Biochemist: The target is EsaK from Burkholderia: MTALPISITYLPGPLPAESLIPAATLASYFDAASIIERAQARAASLLERAQSTLADAERDACRLREDAHRQGLADAAAELERARQDLIGETVQWLVDEADLEARIASQLDERLRLLIVSVVEPYLRNCDAVELLLEQVRACISADPGASPLALRVGTANAERIRAAVRDEPRVRVTVDAALCAIEARLESPHAIVHFDPDRHLELLLSRLRADAPKSSNDDEPN

The starting minibinder is: SRRTREKARDVDSALMRFIEAMASIAESGEANSPSGARRIFEKVQDLLEAIDEFDEAVEEARKR

The two are predicted to dock like this:
């Protein structure tokens, strides 16, 4: 196949009206096309470089975030080990038999441990992917259902496509969108039961147990 | 009391297993995984149960 001796370029501007094109007019058309072609190539190069820089920055940010999360968990484990030595390992072995002192030590141990555990657990679990946590709970519930009965999984709008893709391998499960549900809220419905999933509420309940919430009967509210 | 010390050691053991789980998750590729989070939930629940039993033993000692 023989290449053309002249490359074919789309010319900007109006088409010449005459069948013969003067040499000066043709040169003007090629000059204008060359300028536009170079400008377009420069714009495409700048866009490609900007996209590459953004992709590199996103990858670097993701790596840094993952490394910080890992290091944070390791640092928290080391801090908890030091606290264990200070609060439990040595002191517990020397608990005295006098009831008032023992109760005071036990109360401080309980309070200090709960606060330390919250300081680790809350940031770790809040940084986890909430959709993946939801899916883990749903899959466990599906596995616990022994039948072949069809299951309806109702999910919020924001994550419906991601959830639908994630449960594609579950032929029993049909995903439907319920706009009344929050983004990470779900409801698994079977002929016998409805199971509600709310990972944010589950986290708040766990944190509430760790914080040992005070009874409502504080001095300000209920004298009787 | 002896029972109070035994329950305090149970708290120590549960805390040690929680710390070991945290370290294991940090060394693995599971730091942001749902399985890592589930292990943490489980170990915290175990620790809370041990703390509750310790508190119960303290309360029983006070009633004597």
């Amino acid at each position: 196949m023989t290449a053309l001796p002249i490359s074919i370029t789309y010319l900007p501007g109006p088409l010449p009206a005459e069948s013969l094109i003067p040499a000066a007019t043709l040169a003007s058309y090629f000059d204008a096309a060359s300028i536009i072609e170079r400008a377009q190539a420069r714009a495409a190069s700048l866009l490609e470089r900007a996209q590459s820089t953004l992709a590199d920055a996103e990858r670097d940010a993701c790596r840094l975030r993952e490394d910080a999360h890992r290091q944070g968990l390791a640092d928290a484990a080391a801090e908890l080990e030091r606290a264990r030595q200070d609060l439990i390992g040595e002191t517990v072995q020397w608990l005295v038999d006098e009831a008032d002192l023992e109760a005071r030590i036990a109360s401080q141990l309980d309070e200090r441990l709960r606060l330390l555990i919250v300081s680790v657990v809350e940031p770790y679990l809040r940084n986890c992917d909430a959709v993946e946590l939801l899916l883990e709970q749903v899959r466990a519930c599906i596995s616990a259902d022994p039948g072949a009965s069809p299951l309806a999984l109702r999910v919020g709008t924001a994550n419906a496509e991601r959830i639908r893709a994630a449960v594609r391998d579950e032929p029993r499960v049909r995903v439907t969108v319920d706009a009344a549900l929050c983004a990470i809220e779900a409801r698994l419905e079977s002929p016998h039961a409805i199971v509600h999933f709310d990972p944010d509420r589950h986290l708040e309940l766990l944190l509430s147990r760790l914080r040992a919430d005070a009874p409502k009967s504080s001095n300000d509210d209920e004298p009787n | 009391s002896r029972r109070t010390r035994e329950k305090a050691r149970d708290v120590d053991s549960a805390l040690m297993r929680f710390i070991e789980a945290m370290a294991s998750i940090a060394e693995s590729g599971e730091a942001n995984s749902p399985s890592g989070a589930r292990r943490i939930f489980e170990k915290v629940q175990d620790l809370l149960e041990a703390i509750d039993e310790f508190d119960e033993a303290v309360e029983e000692a006070r009633k004597r």

Structural biologist: Every structure and outcome here is predicted, and none is measured.

Biochemist: In the binder, Arg5 on helix 1 touches target Leu95, and Leu48 on helix 2 touches target Leu206, Arg209 and Leu210. Is a design with Arg5→Lys and Leu48→Arg expected to bind less well?

Structural biologist: Yes, its predicted binding is weaker. The pose is uncertain, but a positive charge may fit poorly beside two leucines and an arginine. The starting sequence remains the template, the best design so far, on which each new one is built.

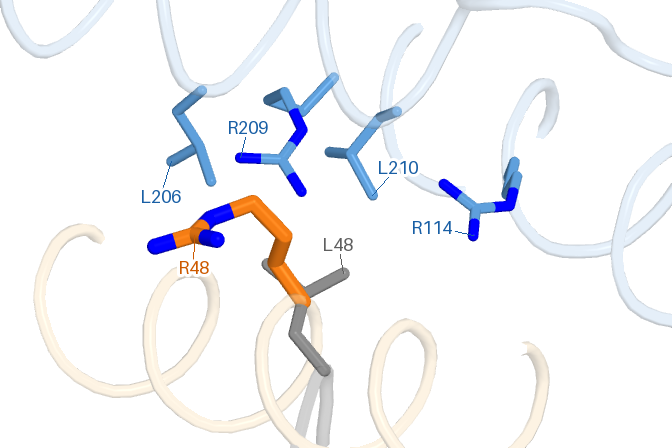
Leu48→Arg near target Leu206, Arg209 and Leu210, with the old side chain gray, the new one orange and target residues blue. Only one of the repeated predictions is pictured each time, with dashes for its possible hydrogen bonds; some don't hold up in repeat predictions, and the text doesn't count them.

Biochemist: Binder Ser1, through its backbone, and Thr4 both hydrogen-bond to target Glu102. Do Ser1→Tyr and Thr4→Lys raise, lower or preserve predicted binding?

Structural biologist: They lower predicted binding. No reliable pose emerges, though losing threonine's hydroxyl could loosen this end of helix 1.

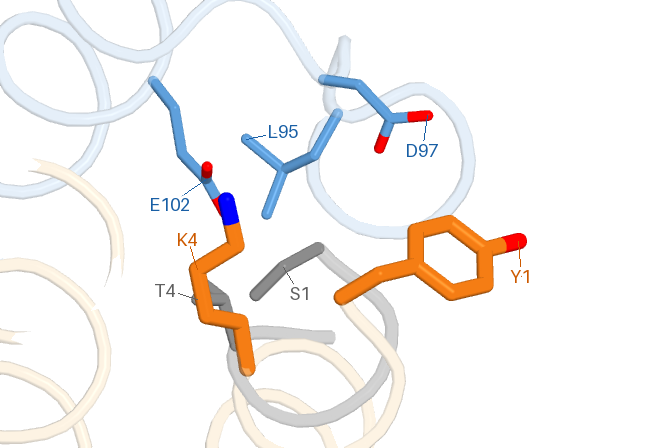
Ser1→Tyr and Thr4→Lys, laid onto the template's pose, near target Leu95 and Glu102.

Biochemist: Asn32, in the binder's connecting loop, hydrogen-bonds to target His69, and Ile40 rests against target Tyr124. Would Asn32→Met with Ile40→Phe strengthen the modelled grip?

Structural biologist: No, the modelled grip weakens. The new contacts are unclear, but methionine cannot replace the amide's hydrogen bonding, and phenylalanine may crowd the tyrosine.

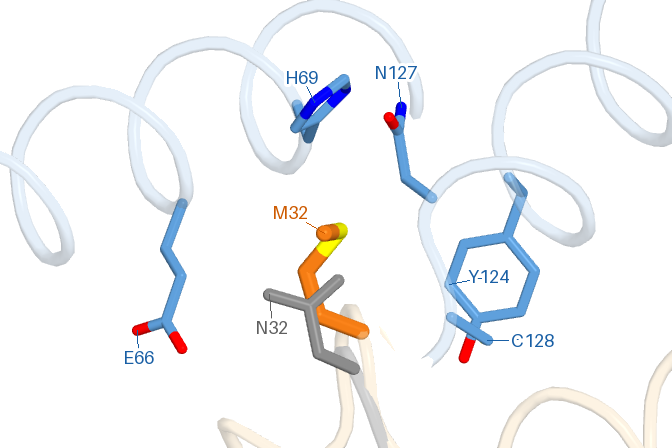
Asn32→Met near target Glu66, His69 and Tyr124.

Biochemist: Binder Ala31 makes backbone hydrogen bonds to target His69 and Tyr124, Phe41 meets target Leu125 and Leu206, and Arg62 grazes target Ala99 and Ala103. How does computed binding shift, if at all, with Ala31→Thr, Phe41→Pro and Arg62→Tyr?

Structural biologist: It shifts downward in the prediction, with no dependable pose. Proline may disrupt helix 2, though its effect is not isolated.

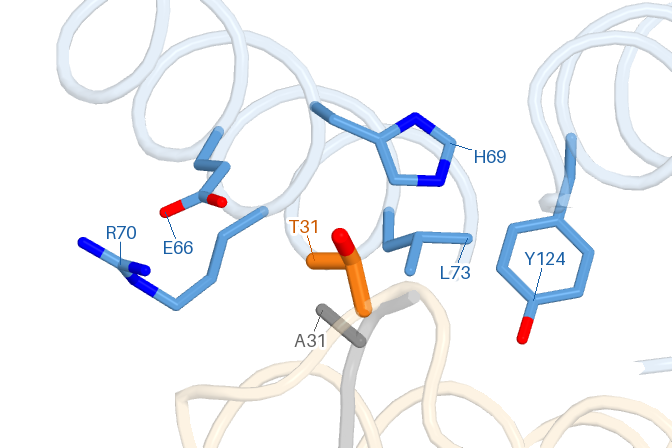
Ala31→Thr near target His69, Arg70 and Tyr124.

Biochemist: Binder Leu15 lies against target Arg84 and Leu113, while Ala61 scarcely reaches target Glu102. Is Leu15→Phe with Ala61→Tyr predicted to bind less well than the template?

Structural biologist: Yes, it is expected to bind less well. The larger rings may be hard to accommodate, but their placement is unresolved.

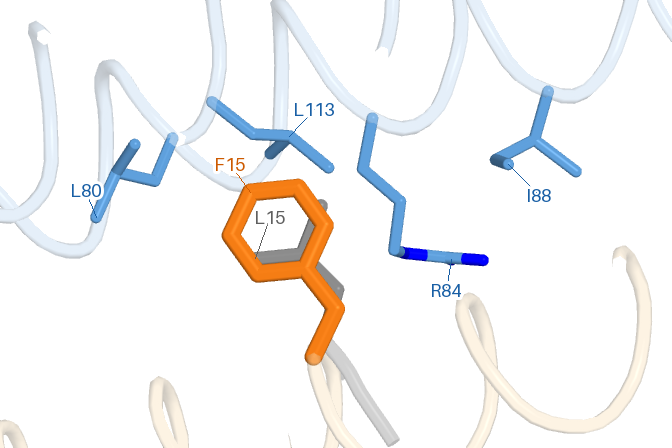
Leu15→Phe near target Arg84 and Leu113.

Biochemist: Binder Leu48 sits by target Leu206, Arg209 and Leu210, and Phe54 by target Ala106 and Leu109. Do Leu48→Lys and Phe54→Tyr raise, lower or preserve predicted binding?

Structural biologist: They lower computed binding. The geometry is uncertain, but this second setback with a positive residue at 48 suggests that the patch prefers a nonpolar partner.

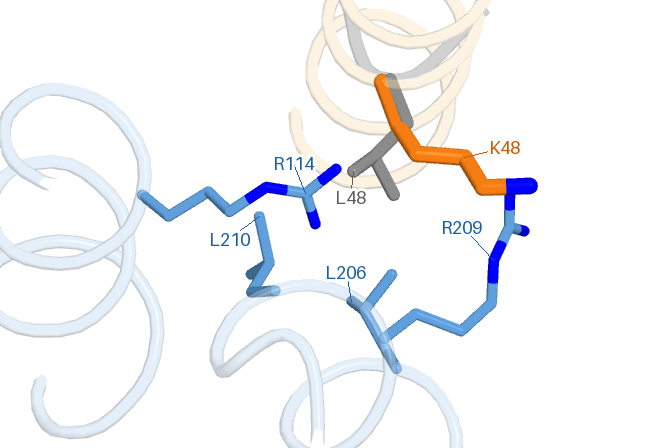
Leu48→Lys, laid onto the template's pose, near target Leu206, Arg209 and Leu210.

Biochemist: Besides its backbone bonds, binder Ala31 touches target Arg70, and Val44 touches target Leu206. Would Ala31→Asn with Val44→Ala tighten the modelled grip?

Structural biologist: No, it is predicted to loosen. Without a trustworthy pose, I can only suggest that alanine leaves a hydrophobic space underfilled, or that asparagine crowds the loop.

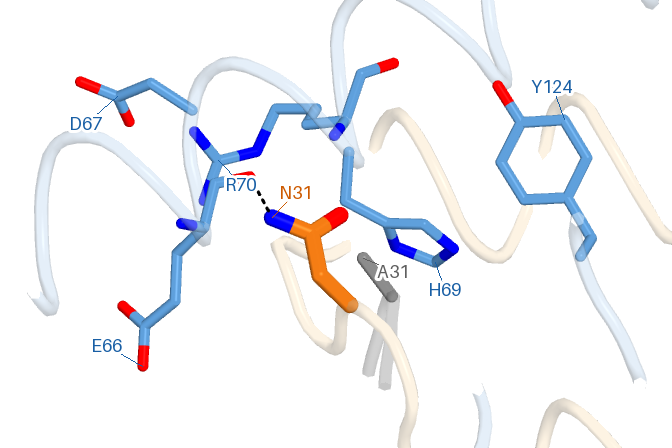
Ala31→Asn near target His69, Arg70 and Tyr124.

Biochemist: Binder Leu15 contacts target Arg84 and Leu113, and Asp55 lies near target Asp110, another negative charge. How does computed binding shift with Leu15→Glu and Asp55→His?

Structural biologist: Predicted binding hardly shifts, so the template stays. The contacts are unresolved. Glutamate might pair with Arg84, or relief of the repulsion might offset lost packing.

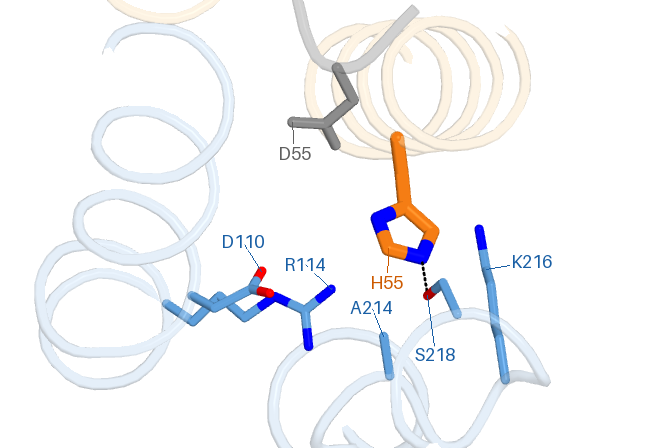
Asp55→His near target Asp110 and Arg114.

Biochemist: Binder Arg5 touches target Leu95, Phe18 nestles among target Leu80, Ile117 and Val121, and binder Leu47 also meets that isoleucine. Is a design with Arg5→Ile, Phe18→Gln and Leu47→Lys expected to bind less well?

Structural biologist: Yes, it is predicted to bind more weakly. No clear pose emerges, but glutamine and lysine are probably poor covers for this hydrophobic surface.

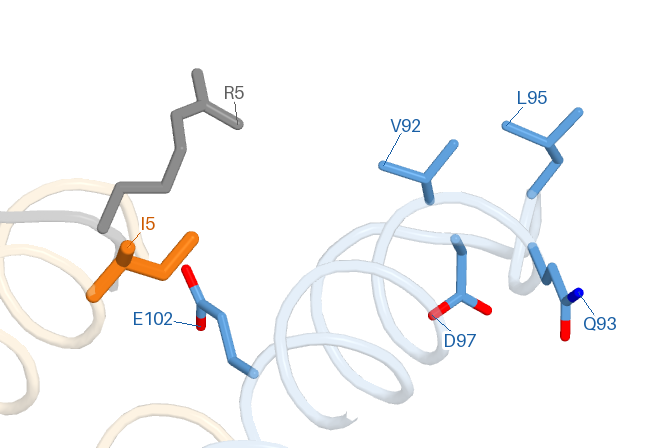
Arg5→Ile near target Val92, Leu95 and Glu102.

Biochemist: Binder Ile19 contacts target Ala77, Leu80 and Glu81, and Pro34, early in helix 2, contacts target Glu132 and Glu136. Do Ile19→Val and Pro34→Ala raise, lower or preserve modelled binding?

Structural biologist: They roughly preserve predicted binding, and neither is kept. Modest trimming seems tolerable here, although the arrangement is uncertain.

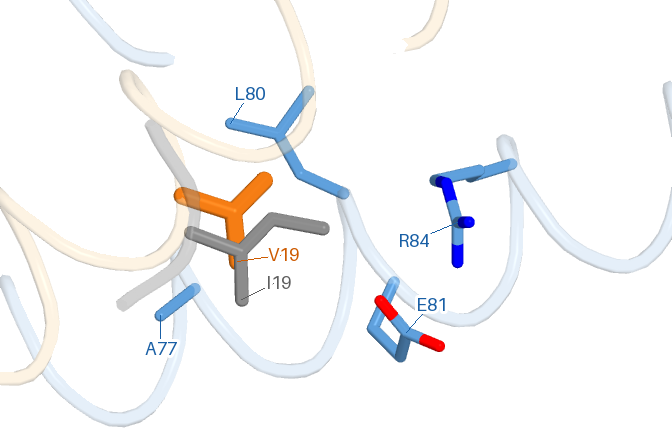
Ile19→Val near target Ala77, Leu80 and Glu81.

Biochemist: Binder Phe18 sits among target Leu80, Ile117 and Val121, while Arg38 forms a salt bridge with target Glu136. Would Phe18→Tyr with Arg38→Leu strengthen the predicted grip?

Structural biologist: No, the computed grip weakens. Burying tyrosine's hydroxyl may be costly, but there is no reliable pose, and the two effects cannot be separated.

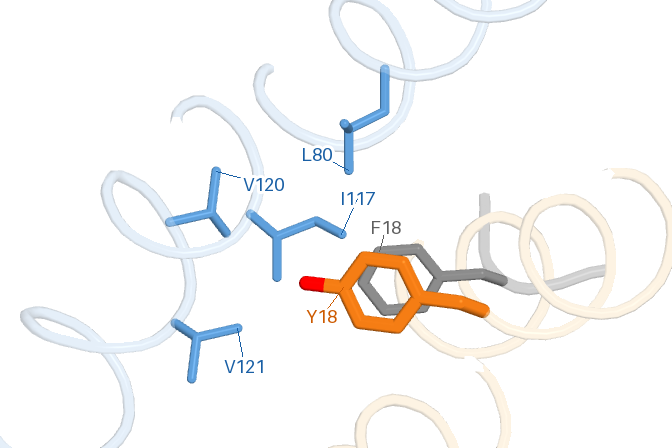
Phe18→Tyr near target Leu80, Ile117 and Val121.

Biochemist: Binder Ala23 brushes target Ala77, Arg38 pairs with target Glu136, and Val44 meets target Leu206. How does modelled binding shift with Ala23→Arg, Arg38→Leu and Val44→Leu?

Structural biologist: It shifts sharply upward in the prediction, and this design becomes the template. Leu38 lies against target Leu133, Glu136 and Gln137, and binder Gln45 gains contact with target Leu206. Arg23 and Leu44 touch the target only lightly, and some packing is lost elsewhere. Nonpolar contact at 38 may be worth more than an exposed salt bridge, but that leucine also appears in the previous design, so the credit belongs to the trio.

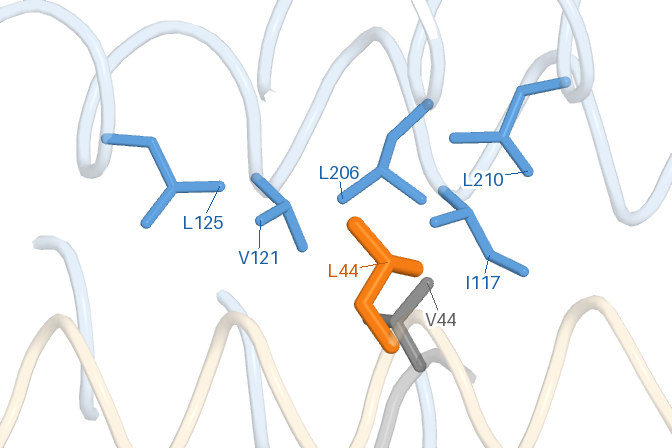
Val44→Leu near target Ile117, Leu125, Leu206 and Leu210.

Biochemist: Binder Asn32 now hydrogen-bonds to target His69 and the Glu66 backbone, and Gln45 to target His202. Is Asn32→Gly with Gln45→Glu expected to bind less well than the template?

Structural biologist: Yes, its predicted binding is weaker. Glu45 keeps glutamine's contacts, while Gly32 loses both bonds and takes over binder Ala31's backbone bond to target Tyr124. A more flexible, less anchored loop is a plausible cause.

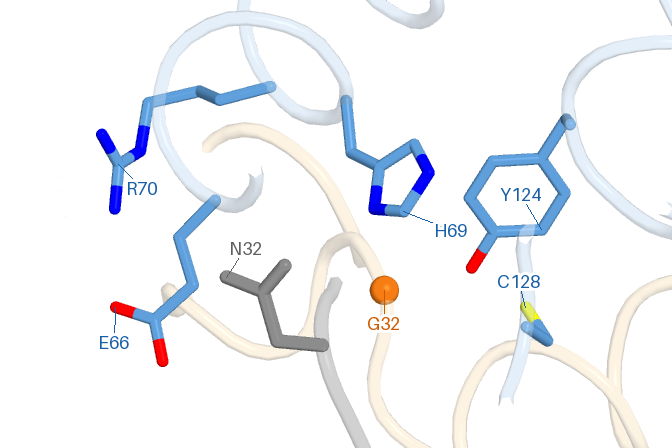
Asn32→Gly near target Glu66, His69 and Tyr124.

Biochemist: Binder Ala26 touches target Leu73 and Ala74, and Phe41 reaches target Leu125, His202, Leu203 and Leu206. Do Ala26→Val and Phe41→Ile raise, lower or preserve computed binding?

Structural biologist: They raise predicted binding, and both join the template. Val26 keeps the same partners, while Ile41 retains only Leu125. Binder Arg23 and Pro34 gain packing against target Glu81 and Leu133, respectively, as other contacts drop away. Valine may fill its site better, but the contacts do not clearly explain the gain.

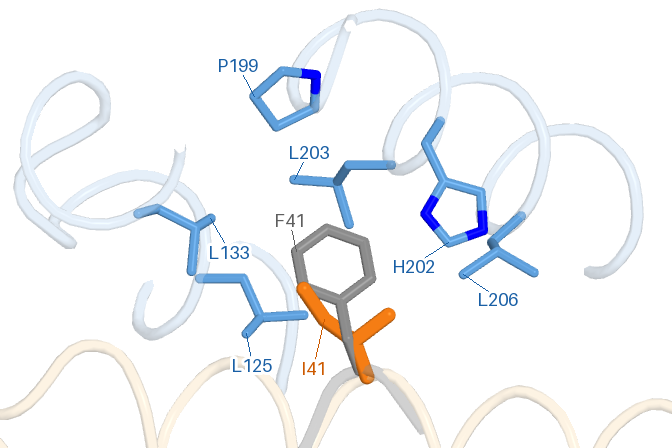
Phe41→Ile near target Leu125, His202, Leu203 and Leu206.

Biochemist: Binder Pro34 rests on target Glu132, Leu133 and Glu136, and Asp55 bridges to target Arg114 while lying near Asp110. Would Pro34→Ala with Asp55→Arg strengthen the predicted grip?

Structural biologist: No, the modelled grip weakens greatly. Ala34 keeps proline's partners. Arg55 forms a salt bridge with target Asp110 and a hydrogen bond to the target's Ala212 backbone, but approaches positive Arg114. These contacts leave so large a loss unexplained. Proline's rigidity may matter more in this template than when alanine accompanies Ile19→Val.

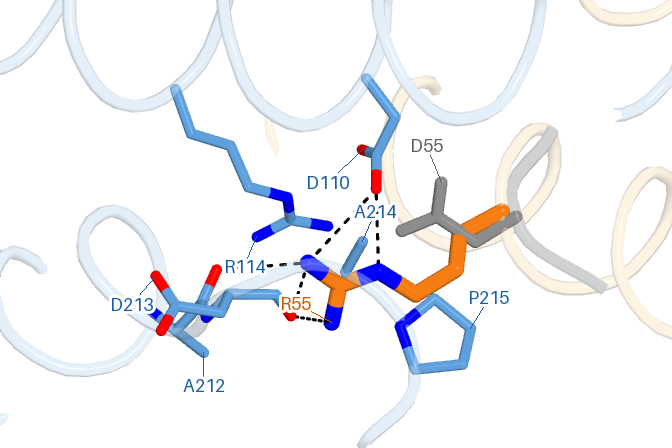
Asp55→Arg near target Asp110, Arg114 and Ala212.

Biochemist: Binder Arg5 lies along target Leu95 and Val96, and Pro34 still meets target Glu132, Leu133 and Glu136. How does computed binding shift with Arg5→Gln and Pro34→Leu?

Structural biologist: Predicted binding shifts steeply downward, with no credible pose. Leucine may unsettle the start of helix 2, and glutamine lacks arginine's reach and charge.

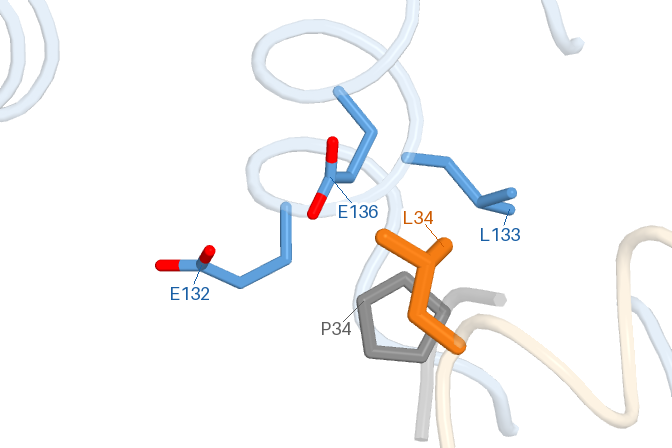
Pro34→Leu near target Glu132, Leu133 and Glu136.

Biochemist: Binder Arg5 has those same partners, and Phe18 contacts target Leu80 and Val121. Is a design with Arg5→Glu and Phe18→Pro expected to bind less well?

Structural biologist: Yes, it is predicted to bind much more weakly. The placement is uncertain, but proline removes the aromatic ring and probably distorts helix 1, while glutamate may repel target Glu102.

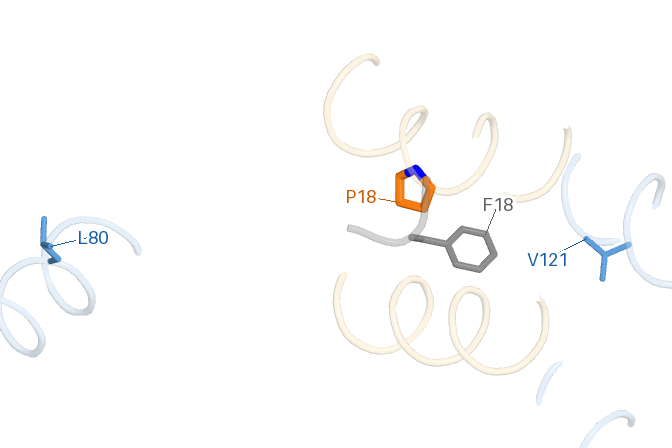
Phe18→Pro near target Leu80 and Val121.

Biochemist: Binder Ile51 touches target Leu113 and Arg114, and Asp55 pairs with that arginine beside target Asp110. Do Ile51→Leu and Asp55→Arg raise, lower or preserve predicted binding?

Structural biologist: They raise computed binding, and both are kept. Leu51 rests against Arg114 and makes a backbone hydrogen bond to it. Arg55 again engages target Asp110 and Ala212, and lies against target Ala214 and the like-charged Arg114. Binder Arg5 gains a salt bridge to target Glu102. Since Arg55 makes similar contacts in the much poorer Pro34→Ala design, the accompanying substitution seems to matter.

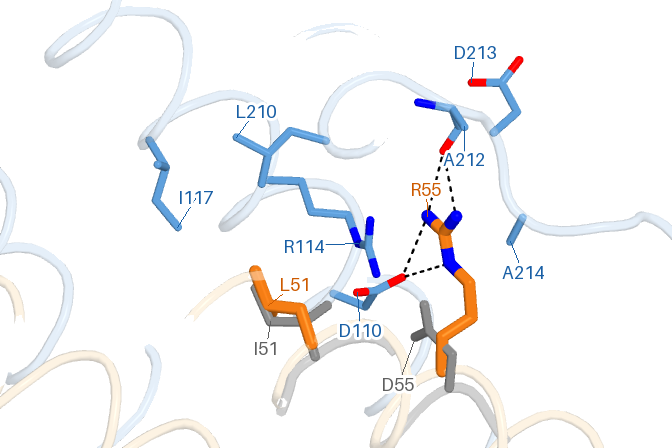
Ile51→Leu and Asp55→Arg near target Asp110, Arg114, Ala212 and Ala214.

Biochemist: Which design is best overall?

Structural biologist: That one, which is predicted to bind far better than the start. It carries Ala23→Arg, Ala26→Val, Arg38→Leu, Phe41→Ile, Val44→Leu, Ile51→Leu and Asp55→Arg, and its interface is confidently modelled.

Its sequence is: SRRTREKARDVDSALMRFIEAMRSIVESGEANSPSGALRIIEKLQDLLEALDEFREAVEEARKR

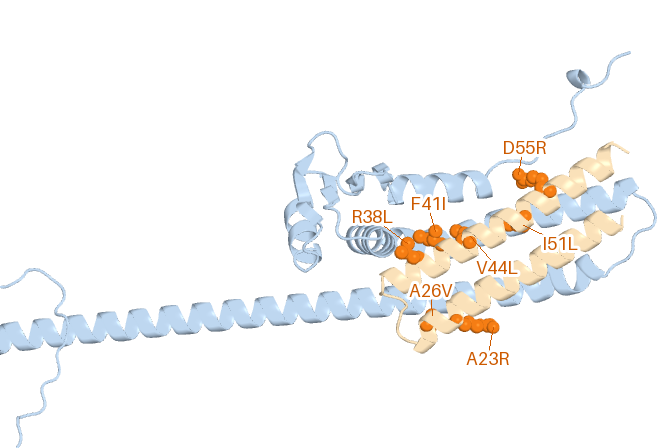
The final complex, with the target pale blue, the binder pale orange and side chains that differ from the start as orange spheres.

Biochemist: What does this target want from a binder?

Structural biologist: The predictions favor two helices with a long hydrophobic face. On helix 1, Phe18, Ile19, Met22 and Val26 cover the target surface around Leu73, Leu80 and Val121. On helix 2, Pro34 and Leu38 meet target Leu133, Ile41 meets target Leu125, and leucines 44, 47 and 48 cover target Ile117, Leu206 and Leu210. Phe54 extends that face to target Ala106 and Leu109.

Around it, they favor matched polar partners: Asn32 for target Glu66 and His69, arginines at 5 and 55 for target Glu102 and Asp110, and aspartates at 12 and 52 for target Arg84 and Arg114.

They disfavor prolines in mid-helix, polar groups at 18, positive charges at 47 or 48, larger residues at 31 and replacement of Arg5 or Asn32. Because every design combines substitutions, each preference for a single position remains an inference.